# Two helices against an McjB-type protein

The starting design was a 65-residue minibinder whose two helices, joined by a loop, lay against the microcin J25-processing protein McjB C-terminal domain-containing protein of an Oceanospirillaceae bacterium.

Target sequence: MQGMPPKTSAPNQAPENLTQILSDIVDAPVECDGFARLAHSRLTSAGIDHRVMRGVLVSCDNPNRGISPHFWLELDSGLVIDYRARMWLGPHQEVPHGVFTPDAFSHWRYEGEEVSIGETPEWVLEILMINPRDYLDDQDSAHARKS

Starting binder sequence: MTKKEIKQEIKEFLLKIKEEREEYRKKGSFLKGDPFFDELQQIINYFFNILYHIALKFAKKLENQ

Computed backbone of the complex, before any changes:
Amino acid sequence: MQGMPPKTSAPNQAPENLTQILSDIVDAPVECDGFARLAHSRLTSAGIDHRVMRGVLVSCDNPNRGISPHFWLELDSGLVIDYRARMWLGPHQEVPHGVFTPDAFSHWRYEGEEVSIGETPEWVLEILMINPRDYLDDQDSAHARKS
Amino acid sequence: MTKKEIKQEIKEFLLKIKEEREEYRKKGSFLKGDPFFDELQQIINYFFNILYHIALKFAKKLENQ
């Protein structure tokens, strides 16, 4: 009711806090690898320790269903961050999404390793946020105004 | 080429890659679940990831000048 977490919570790594930190990029027009770069920048700026992971996401129920290669993030707390699995696998509740513990999606298995993606220049991160359709639409509108 | 012109070329290259990945993913949706198509898509996604990596290496080199 009060909106404050219980005093036993770790507020800087709470799923609600992480969701807010990442709020401007959850709908960014990028696949999982672009999301990982954006999220790495946001979490680093917030001083939140994390790892960028690369590997596979596979269904325990259907070994032919999954994503490879896939990128996601992990925190030392055990939280997983993945806002891009449903982009590929469909908008189904059983598919992992958001900020969660692995047992929240027990029918899916993340297998991978930490990777160093390094620092991405700010002007490149800005490009990752650009919707290509809007950029092309602006070009088409500029040509139409000339006619 | 000037640094500004190189940045613009990298921007346009990255935006084109993003557009092509989205269109490829959307066009493949009607074939989703076919094992051969799913495997082909994974290979093509590796290819796009490599193209991103190459573009980012050039961007990083440009920032270091």

The binder's first helix ran along the target from Trp123 past Ile127 to Tyr135 and reached across to Glu31 and Asp33. The loop met target Trp88, and the second helix returned past target Ser68, Phe71 and Arg37 to Pro121 and Trp123.

All structures and effects described here came from computational prediction, and none was measured. Each mutant carried one edit to the binder and was compared with the current lead, the best design up to that point.

## 1. Lysine 18 to phenylalanine

With lysine 18 changed to phenylalanine, the binder was predicted to be far looser than the starting design. In the first helix, Lys18 had hydrogen-bonded to the target backbone at Pro29, Leu128 and Ile130 while resting against Pro132. The mutant could not be placed on the target reliably. A phenyl ring offers backbone carbonyls no conventional hydrogen bond, so the loss of the lysine's amino group was a likely cause.

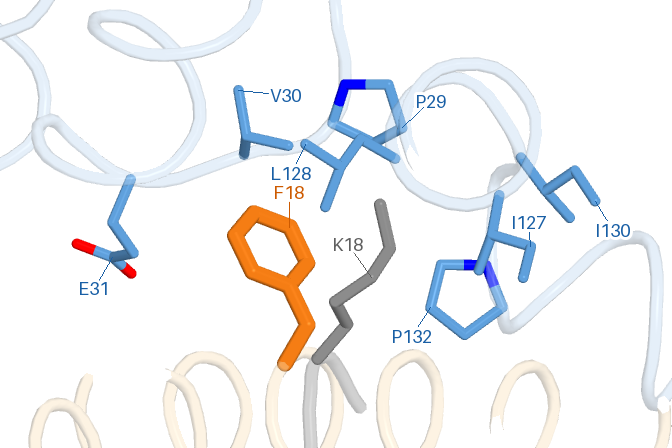
Lysine 18 to phenylalanine, overlaid on the lead's pose near target Pro29, Leu128, Ile130 and Pro132, with the old side chain gray, the new one orange and target residues blue. Only one of the repeated predictions is pictured each time, with dashes for its possible hydrogen bonds; the discussion ignores those that don't recur across predictions.

## 2. Leucine 15 to proline

Changing leucine 15 to proline made the predicted interaction much weaker. Leu15, in the first helix, had filled a hydrophobic patch formed by target Ile127, Ile130 and Tyr135, and no dependable complex emerged without it. Proline probably covered less of that patch and, lacking a backbone NH, may also have disturbed the helix.

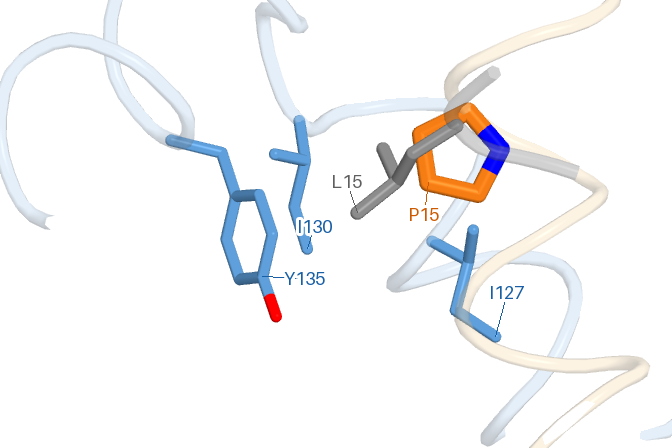
Leucine 15 to proline, overlaid on the lead's pose beside target Ile127, Ile130 and Tyr135.

## 3. Leucine 14 to valine

The predicted effect of changing leucine 14 to valine was a reduction in binding. Both side chains touched target Ile127 from the first helix, so a change of partners did not explain it. Valine is shorter and less favorable in helices, and either property could have contributed.

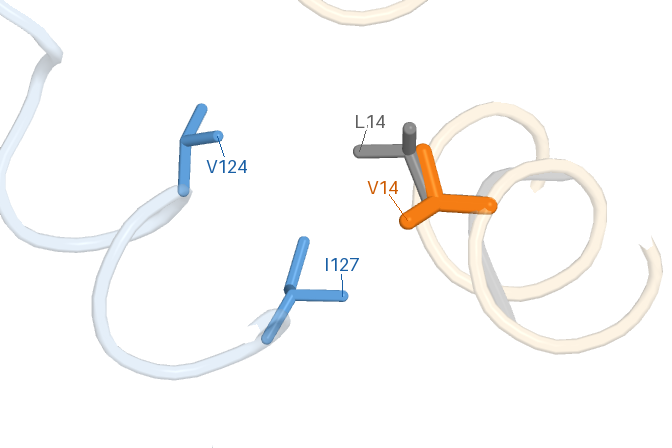
Leucine 14 to valine, with target Val124 and Ile127.

## 4. Glutamate 19 to proline

When glutamate 19 became proline, the complex was predicted to form far less readily. Glu19 had leaned against target Pro132 and Leu136, whereas the mutant's position on the target was uncertain. Proline may have kinked the first helix immediately after Lys18, so the result did not establish a need for glutamate itself.

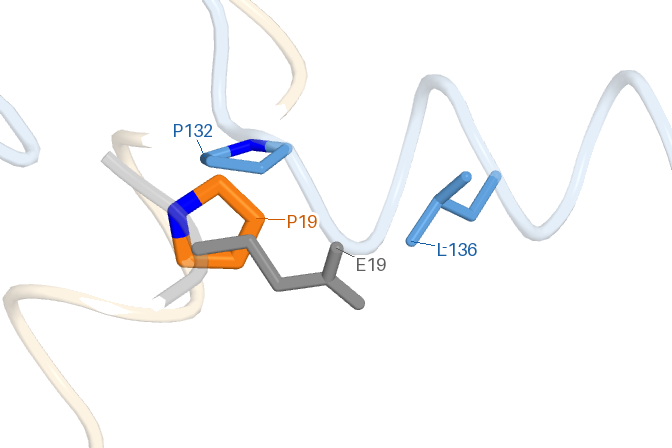
Glutamate 19 to proline, overlaid on the lead's pose near target Pro132 and Leu136.

## 5. Lysine 60 to glycine

Changing lysine 60 to glycine left predicted binding about as it was. Near the end of the second helix, Lys60 had rested on target Pro121, which glycine only grazed. That contact apparently contributed little. The starting design remained the current lead.

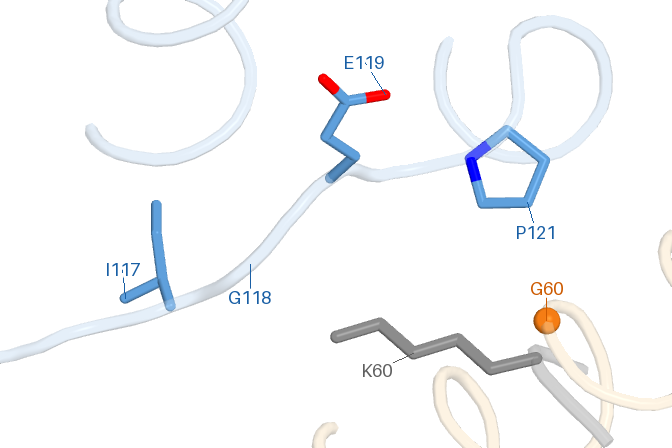
Lysine 60 to glycine, with target Glu119 and Pro121.

## 6. Lysine 11 to isoleucine

With lysine 11 changed to isoleucine, the mutant was expected to bind far less well than the current lead. Lys11 had stretched from the first helix across target Ile127 and Tyr135; the mutant gave no trustworthy arrangement. A hydrophobic replacement was therefore not enough. Lysine's long, flexible carbon chain may have followed this surface in a way that short, branched isoleucine could not.

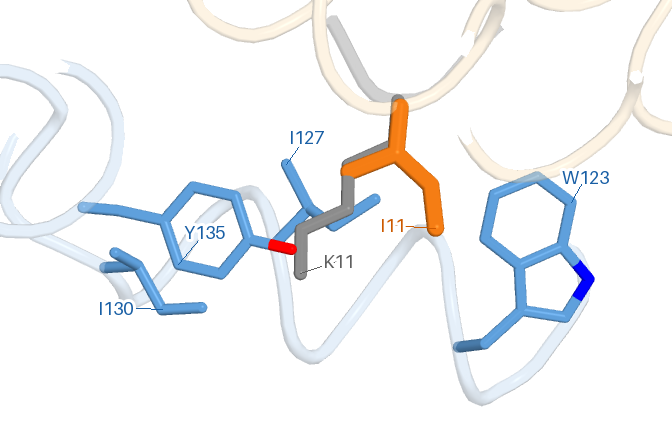
Lysine 11 to isoleucine, with target Trp123, Ile127, Ile130 and Tyr135.

## 7. Glutamine 42 to asparagine

Changing glutamine 42 to asparagine gave a binder predicted to be on par with the current lead. The shorter amide preserved the second helix's contact with target Ser68 and added a hydrogen bond to that residue's backbone. Elsewhere, binder Glu12 settled against target Tyr135. These gains brought no clear benefit, perhaps because a hydrogen bond at an exposed site largely replaces one to water.

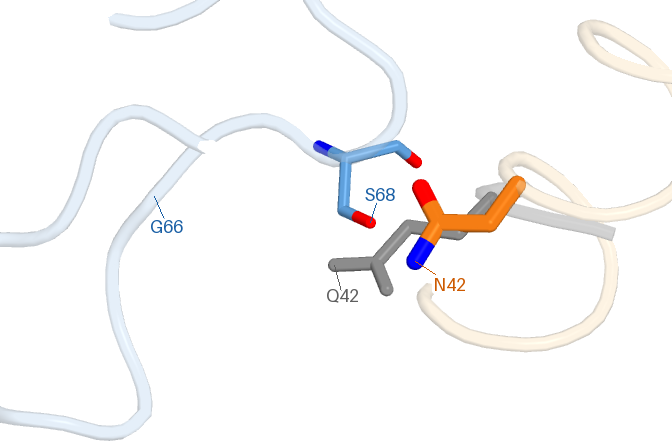
Glutamine 42 to asparagine, with target Gly66 and Ser68.

## 8. Lysine 18 to tyrosine

Relative to the current lead, changing lysine 18 to tyrosine greatly weakened the modelled interaction. No well-defined complex replaced the one in which Lys18 bonded to the backbone of target Pro29, Leu128 and Ile130. Tyrosine can donate a hydrogen bond, yet it shared the fate of phenylalanine. Together they suggested a site suited to a slender, positively charged side chain and poorly suited to a rigid ring.

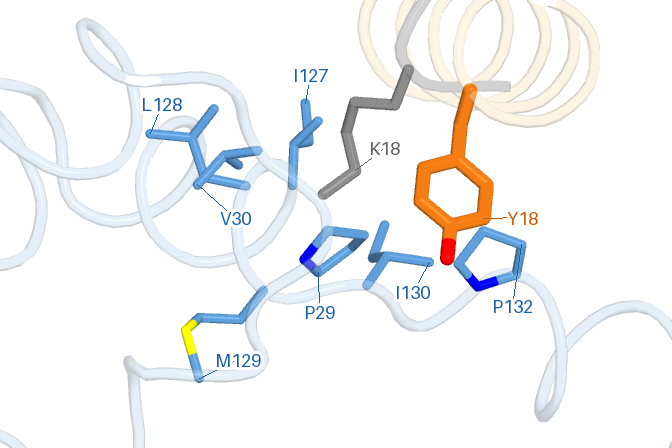
Lysine 18 to tyrosine, with target Pro29, Leu128, Ile130 and Pro132.

## 9. Asparagine 49 to lysine

The computed effect of changing asparagine 49 to lysine was neutral. From the second helix, Asn49 had hydrogen-bonded to target Asp33 and touched Phe71. Lysine lost the hydrogen bond and lay against target Asp33, Pro69 and Phe71, with no salt bridge to the aspartate. Broader packing may have offset the lost bond. The edit was not carried forward.

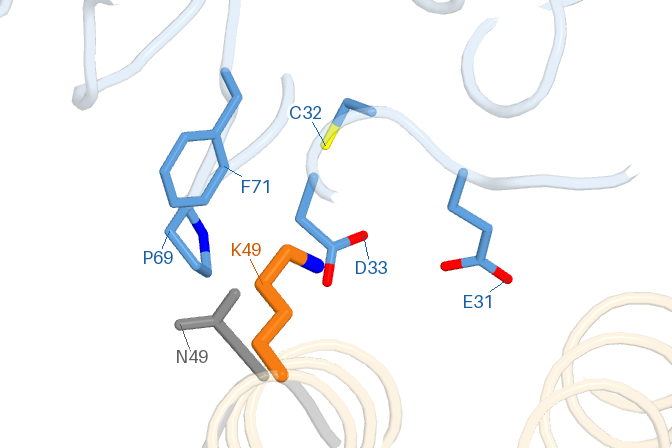
Asparagine 49 to lysine, with target Asp33, Pro69 and Phe71.

## 10. Leucine 15 to arginine

Upon changing leucine 15 to arginine, the complex was expected to form much less readily. The packing of Leu15 against target Ile127, Ile130 and Tyr135 gave way to an uncertain placement of the binder. Arginine is comfortable in helices, so the likelier difficulty was a bulky charged group on a hydrophobic patch.

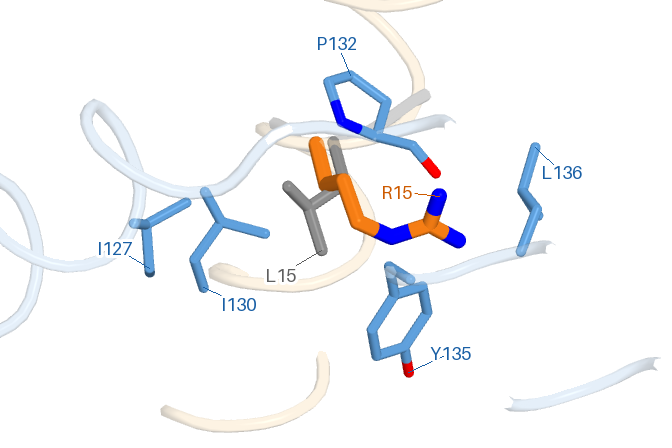
Leucine 15 to arginine, overlaid on the lead's pose beside target Ile127, Ile130 and Tyr135.

## 11. Arginine 25 to glutamine

Changing arginine 25 to glutamine weakened predicted binding. Late in the first helix, Arg25 had formed a salt bridge with target Glu31 and lain against Met87 and Trp88. Glutamine still reached Glu31 through a hydrogen bond, but gave up both the charge pairing and the packing. Either loss, or both, could have accounted for the decline.

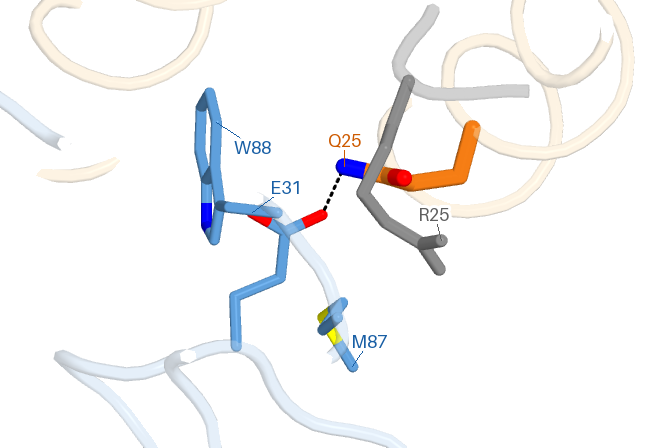
Arginine 25 to glutamine, with target Glu31, Met87 and Trp88.

## 12. Glutamate 12 to asparagine

With glutamate 12 changed to asparagine, the mutant stood alongside the current lead in predicted binding. Glu12, in the first helix, had hydrogen-bonded to target Tyr135, whereas the shorter asparagine only brushed it. That bond appeared dispensable.

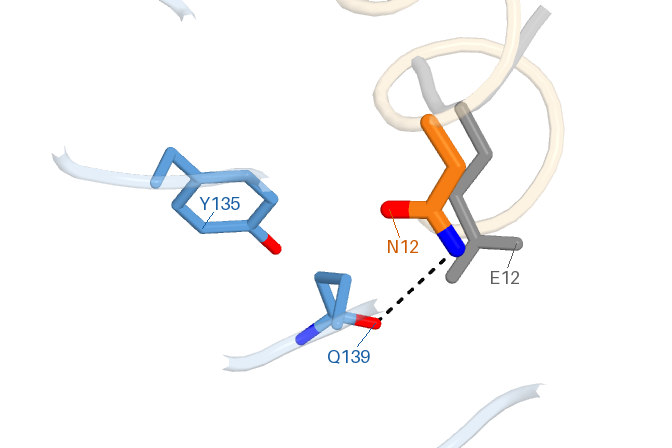
Glutamate 12 to asparagine, with target Tyr135 and Gln139.

## 13. Glutamate 12 to proline

Changing glutamate 12 to proline gave a binder predicted to be far looser, with no reliable position on the target. Asparagine had already shown that the hydrogen bond to target Tyr135 could be spared. The likelier cause was distortion of the first helix between binder Lys11 and Leu15.

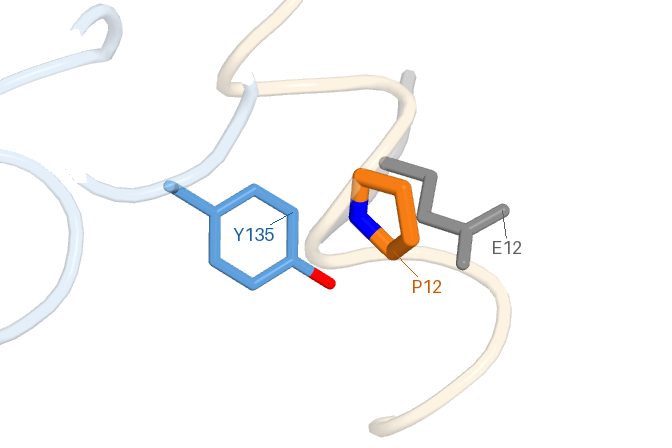
Glutamate 12 to proline, with target Tyr135.

## 14. Arginine 21 to tyrosine

Changing arginine 21 to tyrosine made the computed interaction much weaker. Arg21 had extended from the first helix along target Glu31 to form a salt bridge with Asp33, and the mutant yielded no credible complex. A neutral ring probably complemented this acidic patch poorly, although its shape may also have mattered.

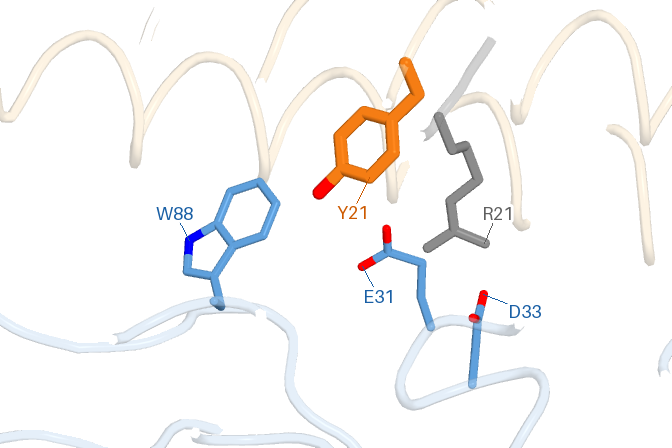
Arginine 21 to tyrosine, overlaid on the lead's pose near target Glu31, Asp33 and Trp88.

## 15. Glutamate 12 to phenylalanine

Judged against the current lead, changing glutamate 12 to phenylalanine was neutral for predicted binding. The ring found no lasting contact with the target, and the hydrogen bonds to target Tyr135 from both position 12 and binder Gln8 disappeared. This supported the view that position 12 needed to sustain the helix more than to supply a particular contact.

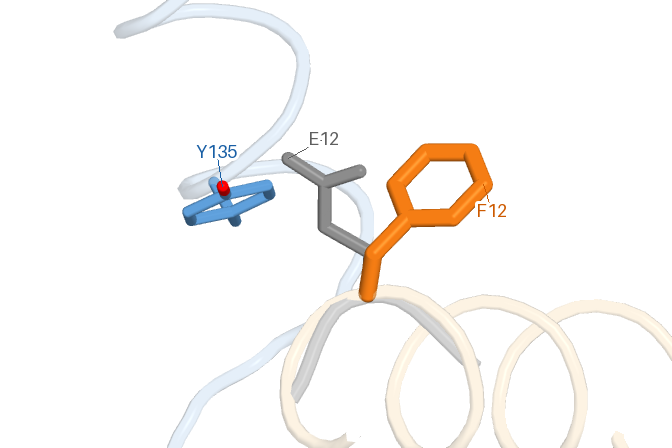
Glutamate 12 to phenylalanine, with target Tyr135.

## 16. Tyrosine 46 to arginine

When tyrosine 46 became arginine, the complex was predicted to form about as readily as before. Tyr46, in the second helix, had only skimmed target Arg54 and Pro69. Arginine made fuller contact with Pro69, but this seemingly peripheral gain did not displace the starting design as the current lead.

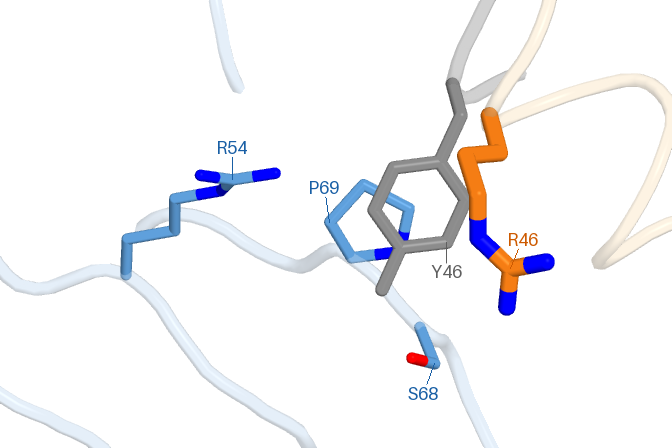
Tyrosine 46 to arginine, with target Arg54, Ser68 and Pro69.

## 17. Leucine 15 to aspartate

Changing leucine 15 to aspartate sharply weakened predicted binding and left the binder's placement unresolved. A short carboxylate side chain would cover little of target Ile127, Ile130 and Tyr135, and would be costly to strip of water. With the proline and arginine results, this pointed to a need for leucine's hydrophobic packing.

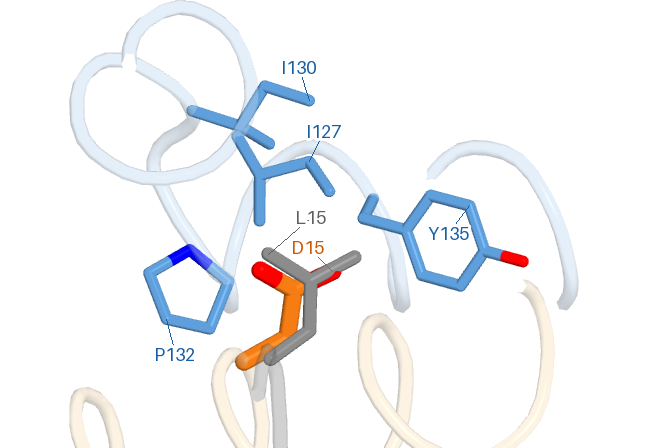
Leucine 15 to aspartate, overlaid on the lead's pose beside target Ile127, Ile130 and Tyr135.

## 18. Leucine 56 to valine

With leucine 56 changed to valine, the mutant was expected to bind better than the current lead. In the second helix, Leu56 had touched target Arg37 and Val124, and valine kept only Arg37. Elsewhere, binder Asn49 came to rest against target Asp33, while binder Glu63 lost its packing against target Trp123. These contacts did not readily explain the gain, though a smaller side chain may have let the helix seat more comfortably. This mutant became the current lead.

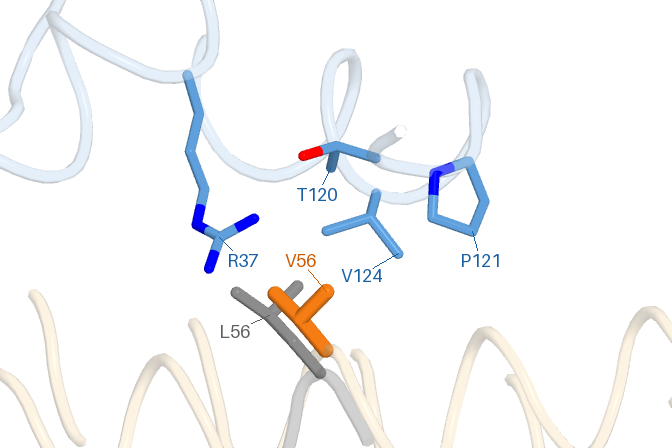
Leucine 56 to valine, with target Arg37, Thr120, Pro121 and Val124.

## 19. Tyrosine 52 to leucine

Changing tyrosine 52 to leucine gave a binder predicted to be tighter than the current lead, which carried Val56. One turn before that valine, Tyr52 had lain against target Asp33 and Leu128. Leucine kept Asp33 and exchanged Leu128 for Arg37, while binder Asn49 ceased to pack against target Asp33 and Phe71. A compact aliphatic group may have fitted along the carbon chain of Arg37 better than the ring could. The edit was carried forward.

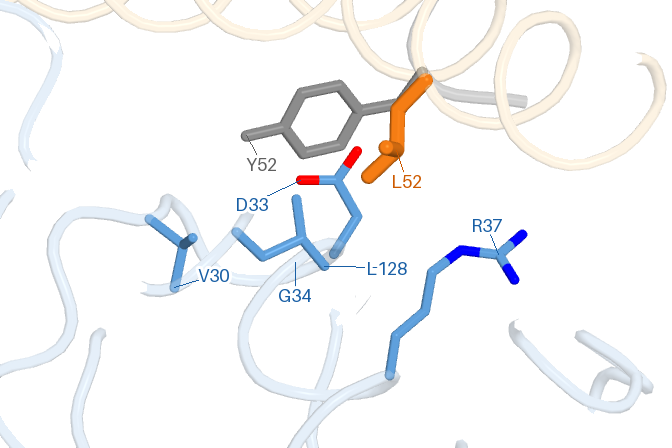
Tyrosine 52 to leucine, with target Asp33, Arg37 and Leu128.

## The final design

The best design combined leucine 56 to valine with tyrosine 52 to leucine. It was predicted to bind far better than the starting design, and its interface was modelled with confidence.

Final binder sequence: MTKKEIKQEIKEFLLKIKEEREEYRKKGSFLKGDPFFDELQQIINYFFNILLHIAVKFAKKLENQ

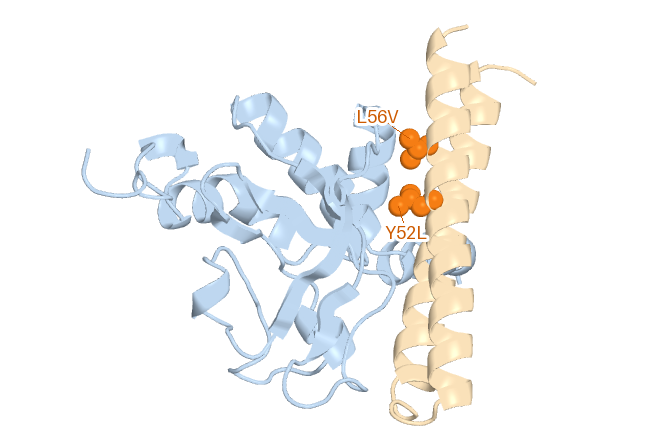
The final complex, with the target pale blue, the binder pale orange and the side chains that differ from the start as orange spheres.

## What the target wants from a binder

The predictions favored an unbroken first helix carrying two kinds of recognition. Binder Lys11, Leu14 and Leu15 laid long or leucine-shaped carbon chains over the hydrophobic surface around target Ile127. Positive groups did the rest: Lys18 met the target backbone at Pro29, Leu128 and Ile130, Arg21 paired with target Asp33, and Arg25 paired with target Glu31 beside Met87 and Trp88.

On the second helix, the predictions favored compact aliphatic residues facing target Arg37, namely valine at 56 and, tested only alongside it, leucine at 52. Binder positions 42, 46, 49 and 60 tolerated the replacements tried, as did 12 apart from proline, and gaining or losing a contact there mattered little.

The changes to avoid, by the same predictions, were proline at 12, 15 or 19, a charge at 15, aromatic rings at 18 or 21, shorter β-branched residues at 11 or 14, and the neutral glutamine at 25.